The target is the probable chemoreceptor glutamine deamidase CheD from Magnetococcales.

Target sequence: MEYVWLDPGELYIGAGAEVHTVLGSCVSVIFYHPRSRLGAMCHGKRATRNCAHPASGIKICRDMGDYVSCVMPFLLASFTARGIARQELEVKLFGGAMMFGSASPALDLPGFTVGKRNVDTAMSFVRANHLHLTASDVGGPWARQLIFTTATGEIRLRRIRASEQELSNLDAGQGAGGRNHAF

Starting minibinder: MTIKEVIEEYDNDDSLELSGLILTLYPDDDDEDAFWEIDDDILSPKFRNKDTGDVKSILKFNLKTEAIWLKKL

All structures and binding effects here are predictions from computed interfaces, not measurements.

The first mutant, Leu23Ile, alters a binder loop. The starting design cannot be placed reliably on the target, so Leu23 has no known partners. Judged against that design, the mutant's predicted hold is looser. It too lacks a dependable placement, leaving no contacts to explain the result. The starting design remains the running best.

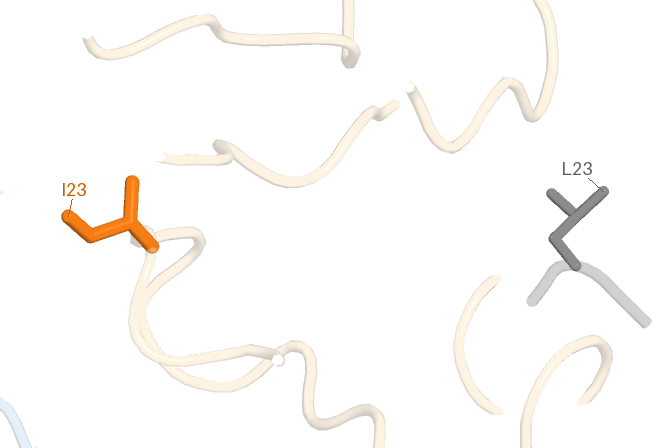
Leu23Ile, with the old side chain gray and the new one orange; target residues are blue in these close-ups, but none is near enough to appear here. The close-ups each come from a single predicted structure, whose polar contacts are dashed; only those that persist from model to model count as bonds in the text.

Ile22Leu, in the same loop, comes with Ile68Val in the binder's fourth strand; neither isoleucine has established contacts. The pair greatly boosts predicted affinity and becomes the running best. The binder now docks in a defined position. Leu22 hydrogen-bonds to the target's Ile58, backbone to backbone, while Val68 does the same with the target's Ile13 and nestles against Ile13 and Phe74. Backbone pairing reinforced by hydrophobic contact plausibly fixes the binder in place, though neither mutation can be credited alone.

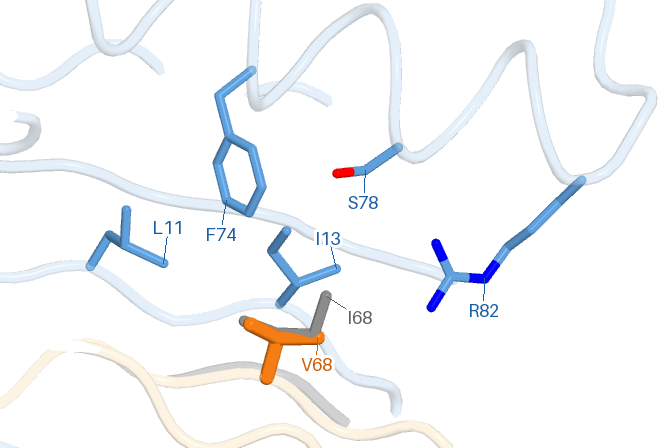
Ile68Val with the target's Leu11, Ile13 and Phe74.

Ala67Ser changes a fourth-strand residue that grazes the target's Tyr12 and Ile13. Our model suggests that it severely hinders recognition, and it is dropped. The defined docking disappears, a larger effect than alanine's light contacts can explain.

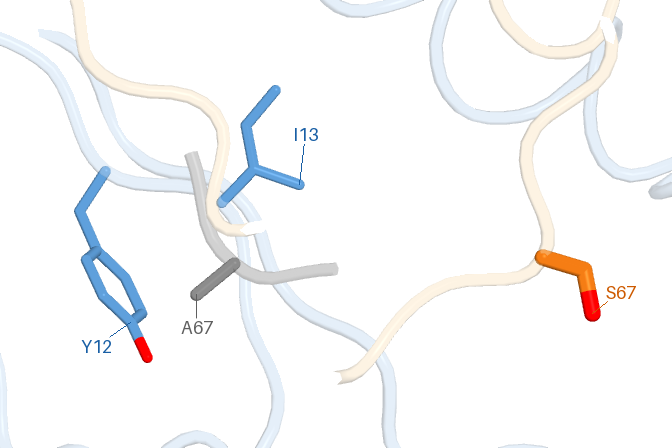
Ala67Ser beside the target's Tyr12 and Ile13.

Leu21Lys replaces a loop leucine resting on the target's Ile58 and Ala77. Against the running best, the modelled hold is far looser, so leucine stays. The mutant finds no reliable placement, probably because this nonpolar patch offers nothing to compensate a charged amine.

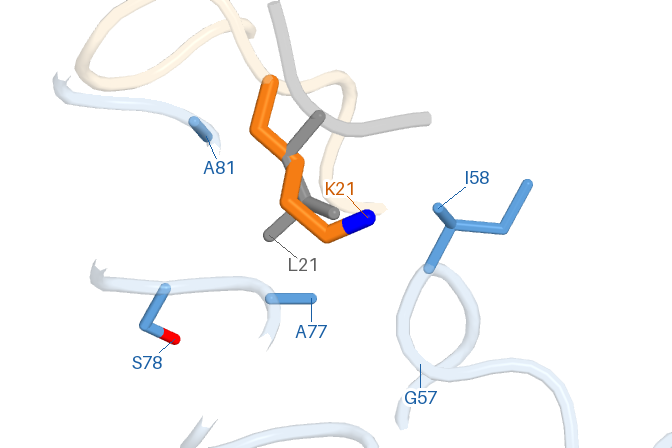
Leu21Lys near the target's Ile58 and Ala77.

Trp69Val shrinks a fourth-strand side chain lying against the target's Tyr12. The mutation boosts predicted affinity and is carried forward. Valine still meets Tyr12, so that contact does not need a large ring. Being β-branched, valine favors extended backbones and may steady the strand that pairs with the target.

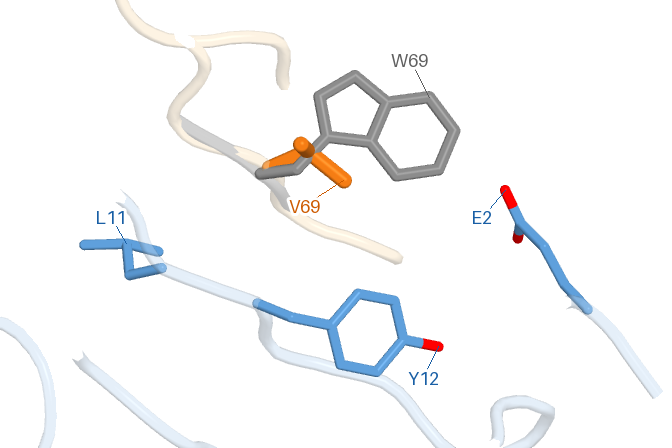
Trp69Val with the target's Tyr12 and nearby Glu2 and Leu11.

Glu66Asp shortens a fourth-strand residue whose backbone hydrogen-bonds to the target's Arg82. Our model suggests that recognition is essentially unaffected, and glutamate is retained. Aspartate keeps the bond, as expected of an interaction made through the main chain.

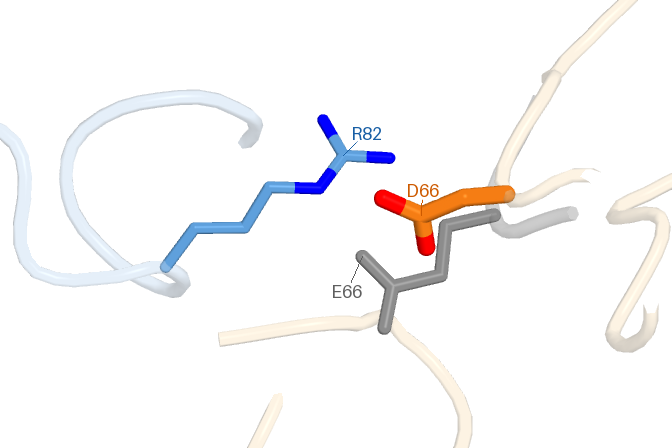
Glu66Asp beside the target's Arg82.

Ser19Gly removes a loop side chain at a position that only brushes the target's Ala81. The predicted hold is neither firmer nor looser, and the running best stands. Glycine makes the same glancing contact, suggesting that the serine hydroxyl contributes little.

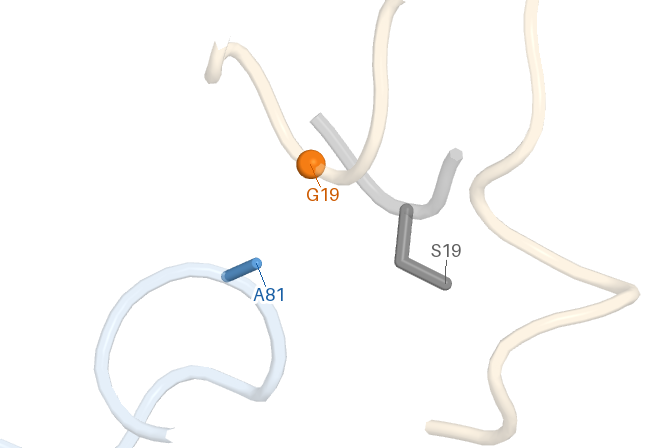
Ser19Gly beside the target's Ala81.

Pro45Ala, in the binder's second strand, replaces a proline that leans on the target's Ile60. The mutation raises predicted affinity and joins the running best. Alanine itself makes no lasting contact, but the interface changes around it. The binder's Ser57 gains a hydrogen bond to the backbone of target Arg62, and its Lys72 settles against target Glu10. Meanwhile, the binder's Trp36, Ile58 and Leu59 let go of the target's Ile60, Arg62 and Met64, respectively. The benefit seems indirect: removing proline's constraint may let the strands adjust.

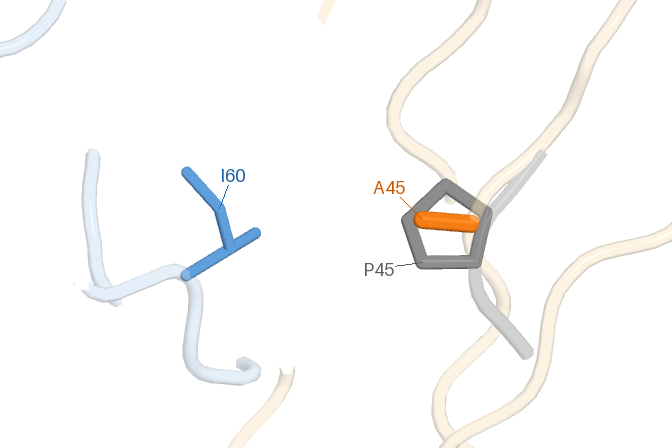
Pro45Ala near the target's Ile60.

Val68Ile restores the original residue where valine pairs with the backbone of target Ile13 and touches Ile13 and Phe74. Our model suggests little effect on recognition, so valine stays. Isoleucine reproduces these contacts, and either branched hydrophobe seems to suit. This hints that Ile22Leu mattered in the earlier pair, although the binder has changed since.

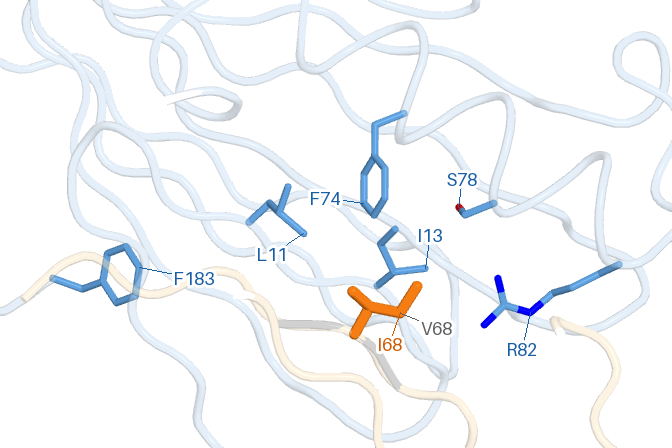
Val68Ile with the target's Ile13 and Phe74.

Ala67Tyr and Val69Tyr put two rings on the fourth strand. Ala67 skims the target's Ile13, Gly14 and Phe183, while Val69 rests on Tyr12 and Phe183. Judged against the running best, the predicted hold is looser, and the pair is discarded. Tyr67 lies along the target's Gly14, Ala15 and Gly16; Tyr69 touches Tyr12 and hydrogen-bonds to Glu2. Elsewhere, the binder's Trp36 regains target Ile60, but Lys56 and Ser57 lose target Arg62, and Lys72 stops resting on target Glu10. The added bulk may gain local contact at the expense of the wider fit.

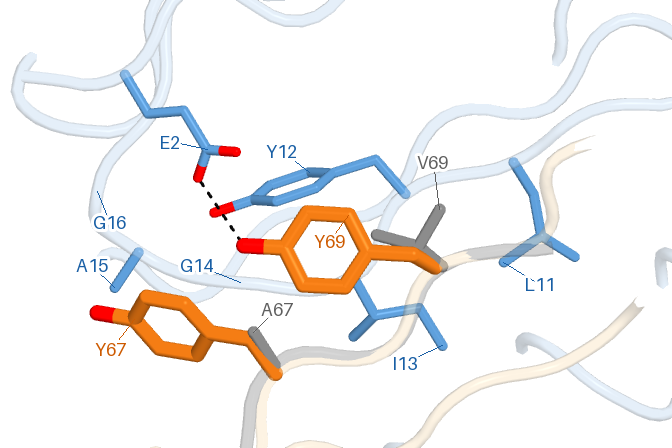
Ala67Tyr and Val69Tyr with the target's Glu2, Tyr12 and Gly14.

Leu59Gln alters a third-strand leucine seated against the target's Ile60 and Phe74. The mutation severely compromises predicted affinity and is rejected. No dependable docking survives. Glutamine is similar in size, but its amide probably finds no hydrogen-bond partners between these nonpolar side chains.

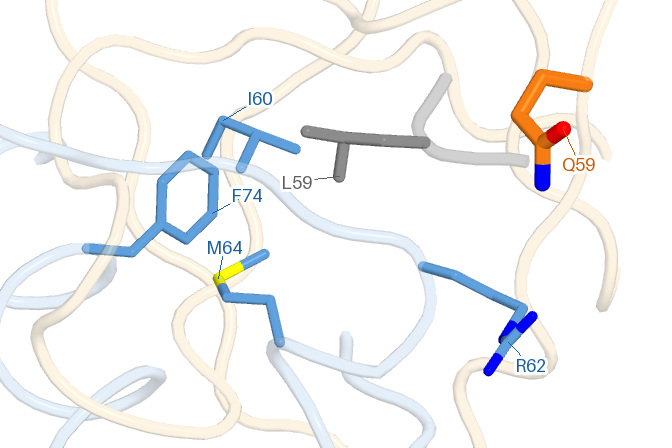
Leu59Gln among the target's Ile60, Met64 and Phe74.

Lys60Met changes the next binder residue, which lies against the target's Phe183. Our model suggests that it hinders recognition, so lysine is kept. Methionine has no persistent partner, and the binder shifts. New contacts form at the target's Arg82, Ile60 and Arg62, but the binder's Leu21 and Leu23 leave target Ala77 and Ile60, and Thr24 loses its backbone bond to target Ile58. Lysine can offer an aromatic ring both a hydrocarbon chain and a positive charge, a combination methionine may be unable to replace.

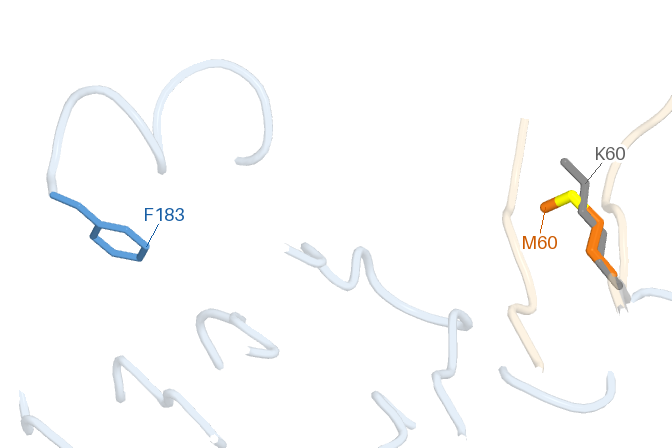
Lys60Met near the target's Phe183.

Asn62Gln and Leu70Ile are tried together. Third-strand Asn62 touches the target's Phe183, while fourth-strand Leu70 meets the target's Leu11 through both packing and backbone hydrogen bonding. The modelled hold is far looser than that of the running best, and neither is kept. The binder can no longer be placed reliably. Both changes preserve chemical character, so side-chain shape may matter at one site or both.

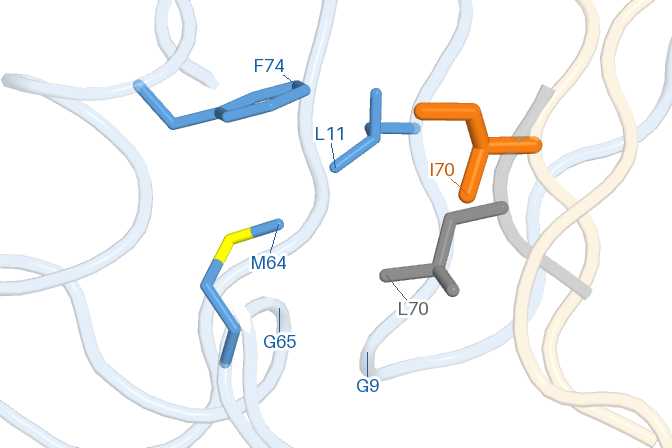
Leu70Ile with the target's Leu11, Met64 and Phe74.

Pro27Ser and Asp28Tyr alter adjacent loop residues. Pro27 has no regular partner, whereas Asp28 forms salt bridges with the target's Arg49 and Arg62, despite lying near its like-charged Asp63. The pair compromises predicted affinity and is set aside. Ser27 remains unengaged, and Tyr28 rests on the target's Ile58, Ile60 and Phe74. The binder shifts, bonding Lys72 to the backbone of target Arg62 but giving up the same Leu21, Leu23 and Thr24 contacts as with Lys60Met. Trading salt bridges for packing plausibly displaces the loop, though losing proline could contribute.

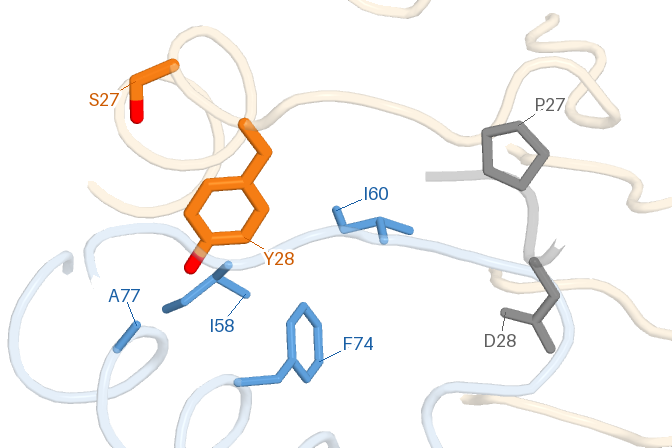
Pro27Ser and Asp28Tyr with the target's Ile58, Ile60 and Phe74.

Asp14Leu changes a loop residue with no consistent target contact, and Glu66Gly strips the side chain from the residue whose backbone bonds to target Arg82. Our model suggests that together they hinder recognition, and the running best is unchanged. Leu14 finds no partner and Gly66 keeps the bond, so the contacts offer no explanation. Glycine's flexibility or the loss of negative charge might be responsible.

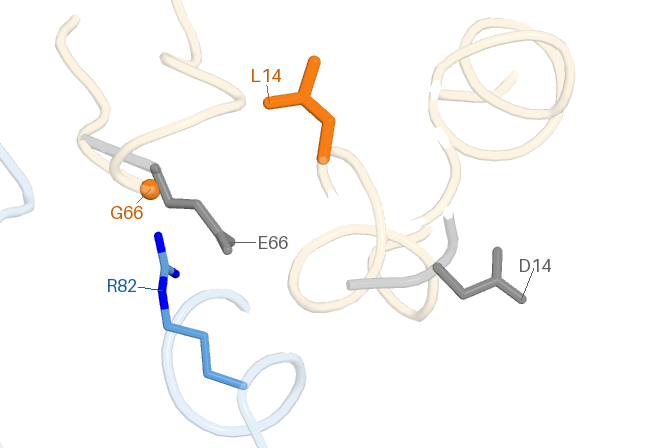
Asp14Leu and Glu66Gly, with the target's Arg82.

Glu17Val replaces an unengaged loop residue, while Ala67Glu revisits the alanine skimming the target's Ile13, Gly14 and Phe183. The predicted hold is looser, so both are dropped. Val17 brushes target Arg82. Glu67 touches and hydrogen-bonds to target Tyr12, but approaches the negative charge of Glu2. Although the binder's Leu25 and Lys72 gain contacts, Leu23 and Thr24 lose theirs with target Ile60, and Asp28 loses its salt bridge to target Arg49. Charge repulsion and the rearranged loop may outweigh the gains.

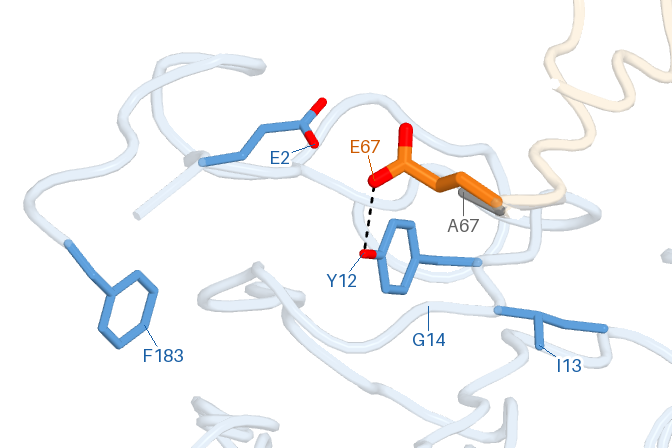
Ala67Glu with the target's Glu2 and Tyr12.

Leu59Ala trims the leucine seated against the target's Ile60 and Phe74. The mutation sharply lowers predicted affinity and is not kept. Alanine makes no sustained contact, the binder's Asp28 and Lys56 lose target Arg62, and its Phe47 loses target Ile60. Taken with Leu59Gln, this suggests that the site needs both nonpolar character and enough bulk to reach the target.

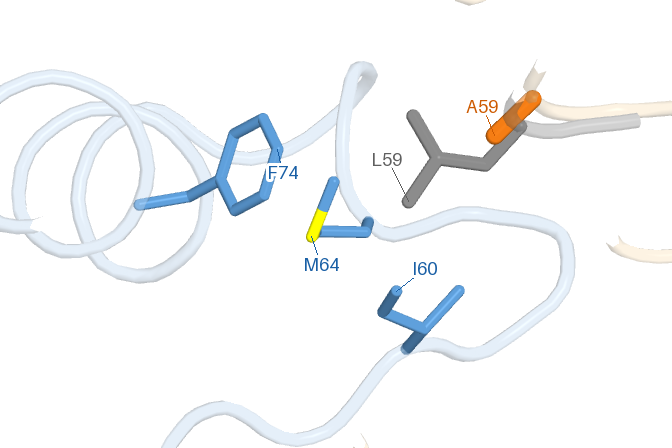
Leu59Ala with the target's Ile60, Met64 and Phe74.

The best design overall carries Ile22Leu, Pro45Ala, Ile68Val and Trp69Val. It has a confidently modelled interface and is predicted to bind far better than the starting design.

Final sequence: MTIKEVIEEYDNDDSLELSGLLLTLYPDDDDEDAFWEIDDDILSAKFRNKDTGDVKSILKFNLKTEAVVLKKL

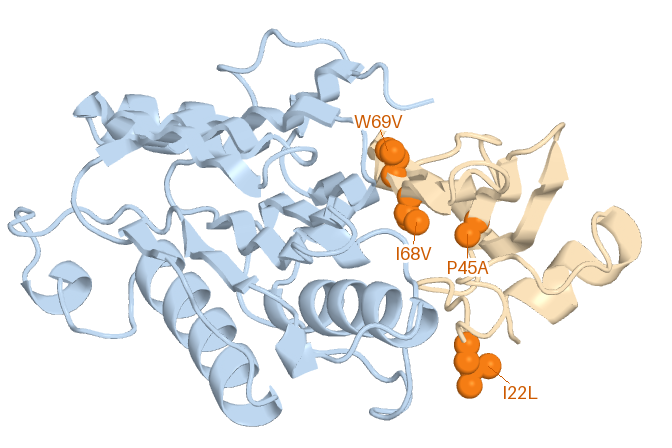
The final complex, with the target pale blue, the binder pale orange and the mutated side chains as orange spheres.

The predictions favor a binder that pairs backbones with the target in two places: Val68 and Leu70 along the target's Ile13 and Leu11, and loop residues Thr24 and Tyr26 along its Ile58 and Ile60. Hydrophobic side chains support this frame. The binder's Leu59, Leu23 and Phe61 cover target Phe74, the leucines also meeting Ile60, while Leu21 rests on target Ala77. On the binder, position 68 accepts valine or isoleucine, 69 does better with valine than tryptophan, and alanine is preferred at 45 and 67.

The favored design also matches the surrounding charges. Its Asp28 and Glu32 face target Arg62, with Asp28 also reaching Arg49; Lys71 faces target Glu10; and Lys72 faces target Asp63 and Asp66. Lysine at binder position 60 suits the target's Phe183. The predictions argue against charge at binder position 21, a polar or small residue at 59, and serine at 67. Less certainly, because they were tried only in pairs, they discourage removing the acid at 28 and placing tyrosine or glutamate at 67.